Scientist: The target is the quinol monooxygenase YgiN from Bacteroidota: MIQSKENIVITATYQVGEENLPVVLELLRQVQSLSVLESGCMYYQAHQTMENPGEIFLYEIYENEKALNQHRLSQHFQEIVVQQIVPLLQSRNVSILKPII

The starting nanobody, numbered sequentially along its chain, is: QVQLVESGGGLVQAGGSLRLSCAASGYTDSLDVMGWFRQAPGKEREGVAAMELSDGSTLYADSVKGRFTISRDKGKNTVYLQMDSLKPEDTATYYCAARADIGAIGGRPHWGQGTQVTVSS

Co-folded model of the target and the binder:
Amino acid sequence: MIQSKENIVITATYQVGEENLPVVLELLRQVQSLSVLESGCMYYQAHQTMENPGEIFLYEIYENEKALNQHRLSQHFQEIVVQQIVPLLQSRNVSILKPII
Amino acid sequence: QVQLVESGGGLVQAGGSLRLSCAASGYTDSLDVMGWFRQAPGKEREGVAAMELSDGSTLYADSVKGRFTISRDKGKNTVYLQMDSLKPEDTATYYCAARADIGAIGGRPHWGQGTQVTVSS
């Protein structure tokens, strides 16, 4: 319906220790609120695994590679994700995907 | 379908205040987030403040915390940016943005045309 061959999908899995989880969740709320206002961001949602609250799954869709690059260069990505969230994580796995069909 | 109209920019001396407003019109019942970005000449556009319209939760860039306040009127379709203790580095074009249906894939934000804020020393 809305996706095209140029769309870029990001998935990320974060593992967060119990002591840092409340702070990471609040920081994710902030970055989500600014990310959804980017002109090329089509979807941005953080999810929490129901049986493992310390496991967070992000699902993001950008219009094209330029939009993804703009997100990664944004002040909110650099200041919140890179400088504040990442140091609090036990692990972080990111995949950059393109739609097959 | 959603239109955003900014107002309130202008020229002000350092230490002064301005209040920006952004009125949303059109199909606004599903707006979830409204916020402000700014862009200084030669720099990237950066987020300044945003509000989640469902519960009024706010966020601010570190550079403006304690000086800028985002708020809204009743009806939830106009947001304001009160800018106090302005500094020359706050000089920028300020843009209002709004996003509907953040739970749906493929939505896009709406942007205003921007209003200039110039802070002189």

Where does it sit?

Colleague: It covers the target's helix from R29 to L37, the following loop, and strand residues including M42 and Y43. All structures and binding changes here are computed, not measured.

Scientist: Is G106Y, in CDR3, predicted to improve on the parent sequence?

Colleague: No, it is a step backward. Tyrosine packs against the target's M1 and M42 but gives up glycine's backbone hydrogen bond with M42, apparently a poor trade.

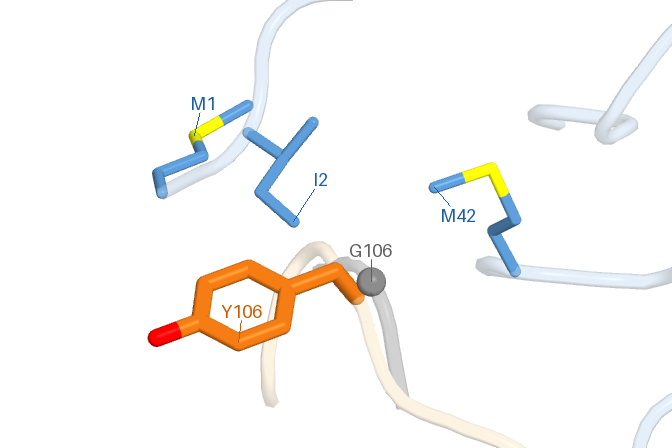
G106Y near target M1, I2 and M42, with the old side chain gray, the new orange and target residues blue. Each close-up shows one of several predicted models, with close polar atoms joined by dashes; the text goes by what most predictions agree on, which may be fewer bonds.

Scientist: True or false: G106K with P109S, both in CDR3, leaves predicted binding about equal?

Colleague: True. The backbone bond to target M42 passes to the binder's G107. Serine packs less than proline but hydrogen-bonds to the target's L37 and E38 backbone, so gains and losses may cancel.

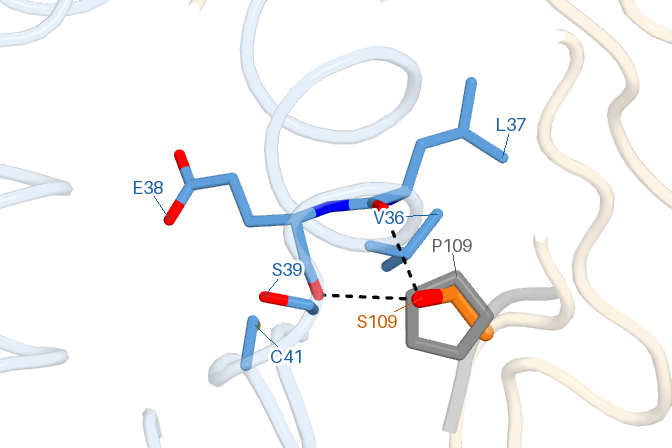
P109S beside target L37, E38 and S39.

Scientist: Would you expect V33I in CDR1, with G107T in CDR3, to loosen the hold?

Colleague: No, the predicted hold tightens, and this becomes the parent sequence. Isoleucine meets the same target residues as valine, S33, V36 and L37, perhaps filling the space better. Position 107 still only grazes the target, and neither mutation can take sole credit.

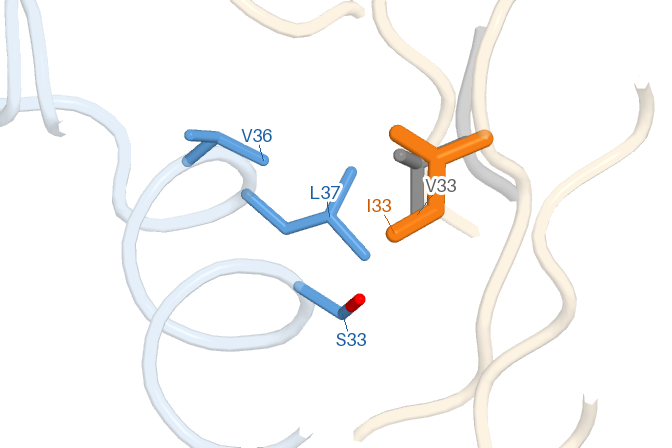
V33I against target S33, V36 and L37.

Scientist: Does G106Y with T107I, in CDR3, improve the prediction?

Colleague: No, it is far worse, with no reliable bound structure. Two bulkier neighbours may distort the loop where it hydrogen-bonds to target M42.

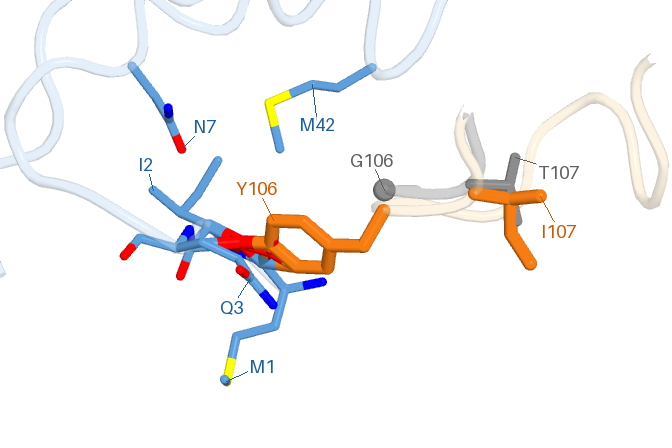
G106Y and T107I near target M1, Q3 and M42.

Scientist: Suppose I claim that G35S, in CDR1, binds about as well as the parent sequence.

Colleague: False; predicted binding is much weaker, and the model cannot place the mutant confidently. Glycine barely reaches target L37, so contacts explain little. There may be no room for a side chain.

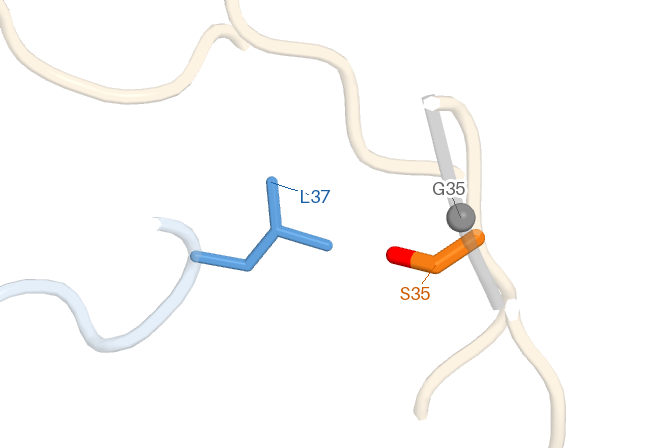
G35S near target L37.

Scientist: Should P109A, in CDR3, weaken the grip?

Colleague: No, it is predicted to strengthen it, and we carry it forward. Alanine keeps target L37 but loses S39. Elsewhere, binder E52 loses its salt bridge to target R29, while binder D62 moves away from the like-charged target E79. These contacts don't clearly explain the gain.

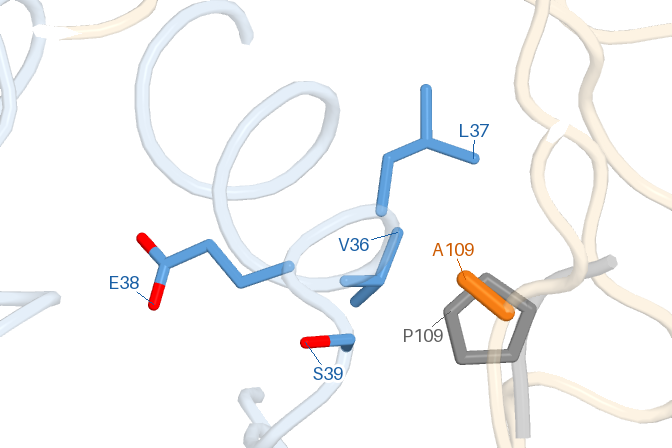
P109A beside target L37, E38 and S39.

Scientist: Is the CDR3 mutant A104D with G106E a predicted improvement?

Colleague: No, it is a large step backward, without a trustworthy pose. Both positions lie by target M42, with glycine bonded to its backbone. Two carboxylates may be costly beside that nonpolar side chain.

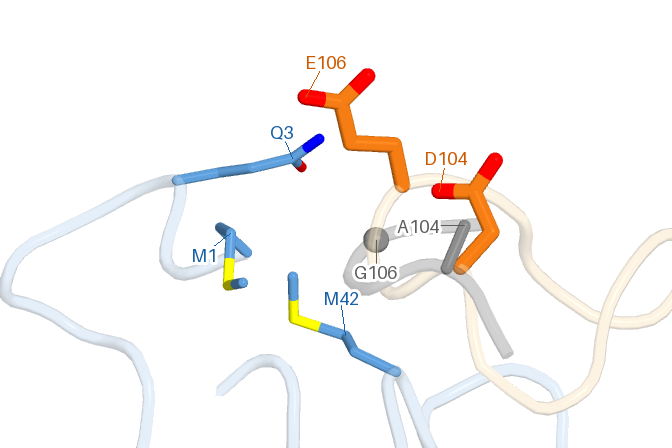
A104D and G106E near target M1, Q3 and M42.

Scientist: I33S in CDR1 with S57T in CDR2 binds about equally: true or false?

Colleague: False; it is predicted to bind far worse, and its placement is uncertain. Binder S57 only brushes target R29, whereas I33 packs against target S33, V36 and L37. Losing that hydrophobic bulk is the likelier cause, though unproven.

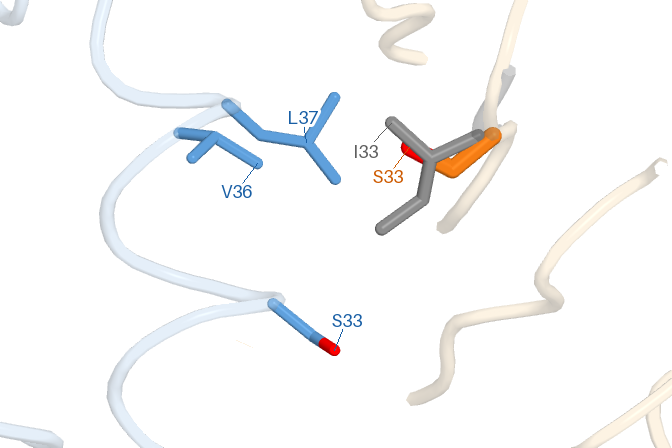
I33S laid onto the parent's pose, by target S33, V36 and L37.

Scientist: Would A50F in CDR2, with R99V in CDR3, loosen the hold?

Colleague: Yes, greatly, in the prediction; no convincing complex emerges. Valine cannot replace arginine's hydrogen bonds to the target backbone at V36, C41 and M42. Phenylalanine might also crowd target L34 and L37, which alanine barely reaches.

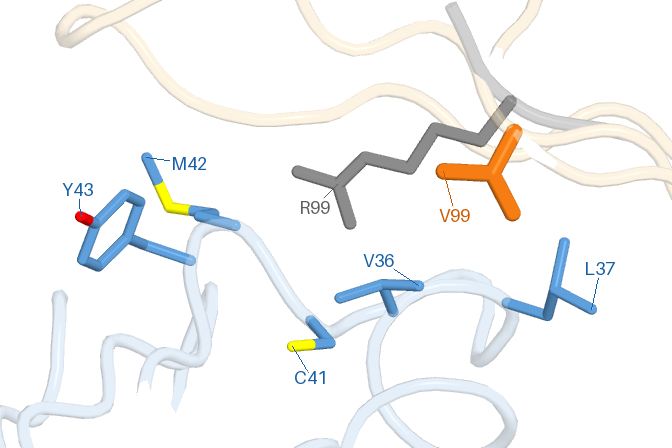
R99V laid onto the parent's pose, near target V36, C41 and M42.

Scientist: Does L59V in CDR2, with G103R in CDR3, beat the parent sequence?

Colleague: Yes, it is a predicted improvement and becomes the new parent. Valine keeps leucine's contacts with target Q30 and L34, while arginine adds a hydrogen bond to target Q45. Binder A50 now packs against target S33 and L34, and binder E52 against R29. The smaller valine may let CDR2 settle closer, but either mutation could be responsible.

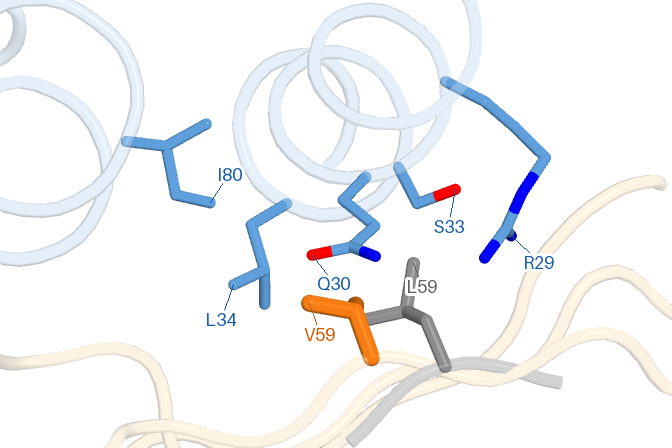
L59V beside target Q30 and L34.

Scientist: True or false: S57R, in CDR2, leaves binding much the same?

Colleague: True, as modelled, so the parent stays. Arginine packs against target R29 as serine does, and bringing two positive charges together carries no evident net cost.

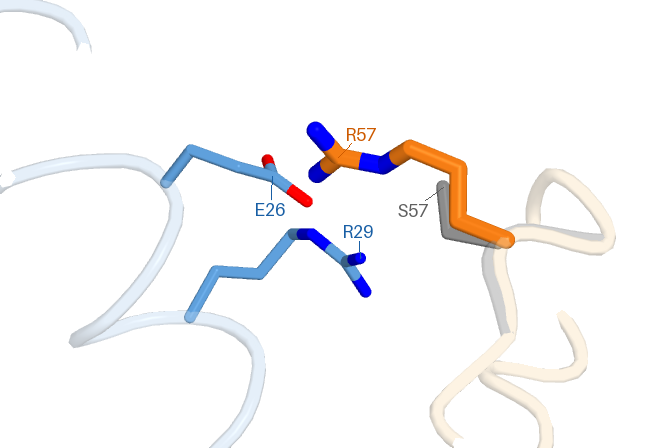
S57R near target E26 and R29.

Scientist: Do you expect I102K with G106L, both in CDR3, to weaken binding?

Colleague: No, predicted binding is essentially unchanged. Lysine gives up packing on target V36, and binder E52 loses its salt bridge. Leucine may compensate: where glycine now barely meets target M42, it bonds to that backbone and packs against M42, I61 and the target's first three residues.

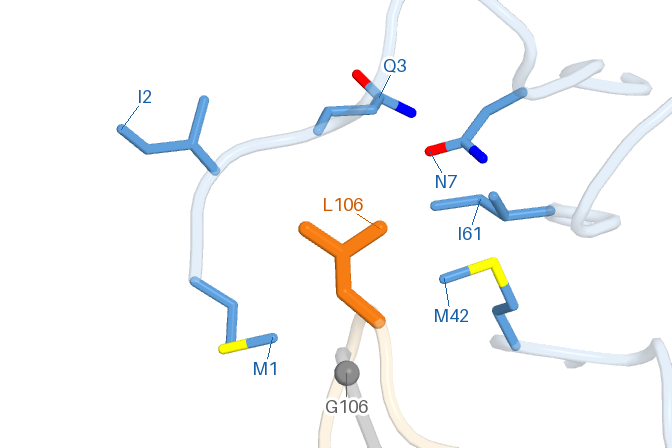
G106L among target M1, I2, Q3, M42 and I61.

Scientist: Is R103H, in CDR3, predicted to be better?

Colleague: No, roughly equal. Histidine also hydrogen-bonds to target Q45, suggesting that arginine's charge is dispensable here.

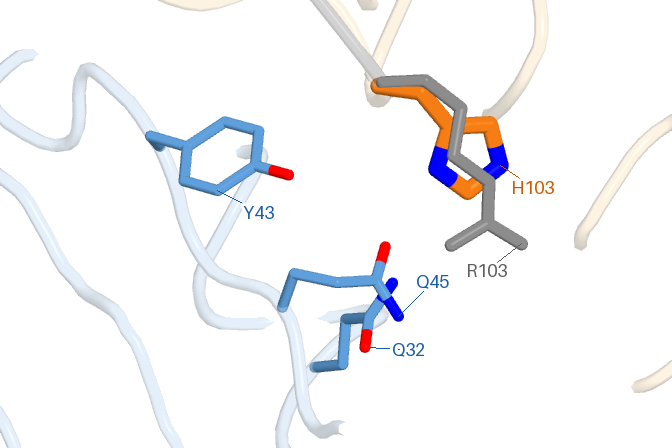
R103H near target Q32, Y43 and Q45.

Scientist: My claim is that R99W with R108Y, in CDR3, matches the parent sequence.

Colleague: False; predicted binding is far worse, with no dependable pose. The aromatics replace both R99's hydrogen bonds to the target backbone and R108's salt bridge to target E63. Either loss could matter.

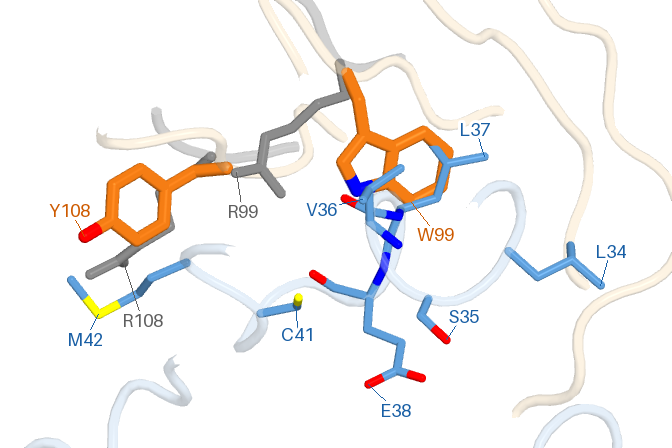
R99W and R108Y laid onto the parent's pose, near target V36, C41 and M42.

Scientist: Would R99K with I102Y, also in CDR3, loosen the hold?

Colleague: No, the computed hold is about the same. Lysine keeps the bonds to the target's V36 and C41 backbone, losing that to M42, and tyrosine packs on V36 as isoleucine does. A long, positive hydrogen-bond donor seems sufficient at 99.

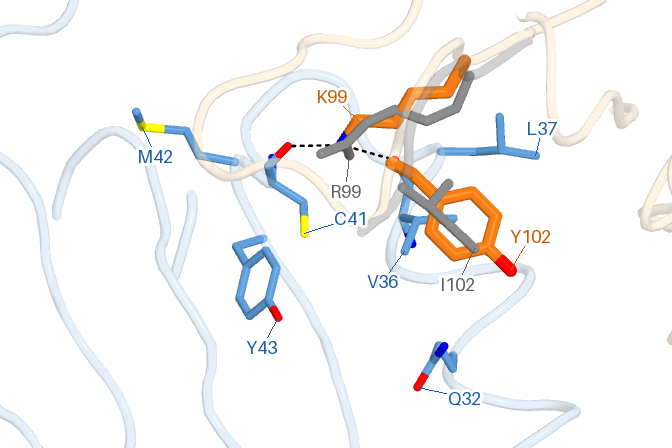
R99K and I102Y near target V36, C41 and M42.

Scientist: Does A98V, in CDR3, improve the prediction?

Colleague: No, it comes out about level. Both side chains only skim target L37, so the added bulk finds little to do.

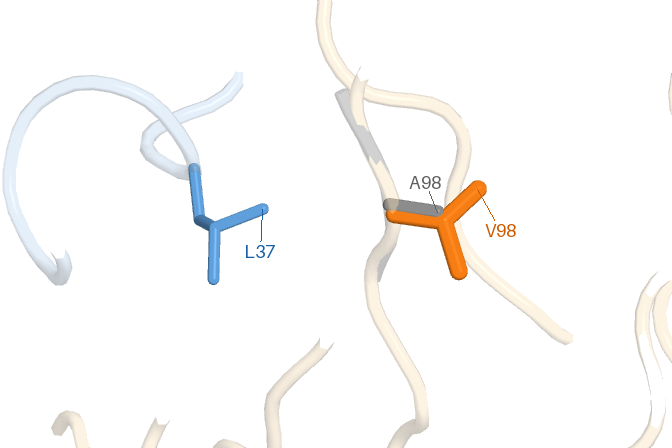
A98V near target L37.

Scientist: Which design is best overall?

Colleague: The one carrying V33I, L59V, G103R, G107T and P109A. It has a confidently modelled interface and is predicted to bind far better than the start: QVQLVESGGGLVQAGGSLRLSCAASGYTDSLDIMGWFRQAPGKEREGVAAMELSDGSTVYADSVKGRFTISRDKGKNTVYLQMDSLKPEDTATYYCAARADIRAIGTRAHWGQGTQVTVSS

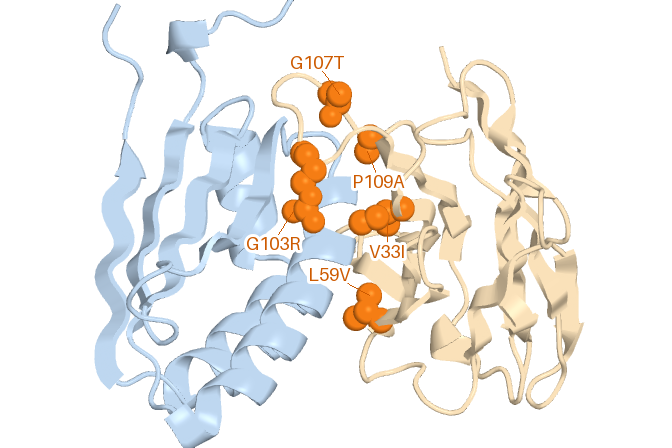
The final complex, with the target pale blue, the binder pale orange and side chains that differ from the start as orange spheres.

Scientist: What does this target want from a binder?

Colleague: The predictions favor nonpolar cover for the target's L34, V36 and L37, supplied by the binder's I33, F37, A50, V59, A97 and A109. They favor arginine or lysine at binder 99, reaching the target backbone at V36 and C41. Around that core, binder R103 or H103 bonds to target Q45, I105 packs on target Y43 and I61, and E52 and R108 pair with target R29 and E63, although the E52 bridge appears dispensable. Binder positions 57, 98 and 102 seem tolerant.

The predictions argue against serine at binder 35 and tyrosine at 106. With less certainty, since these come in pairs, they also disfavor serine at 33, phenylalanine at 50, valine or tryptophan at 99, tyrosine at 108, and acidic residues at 104 and 106.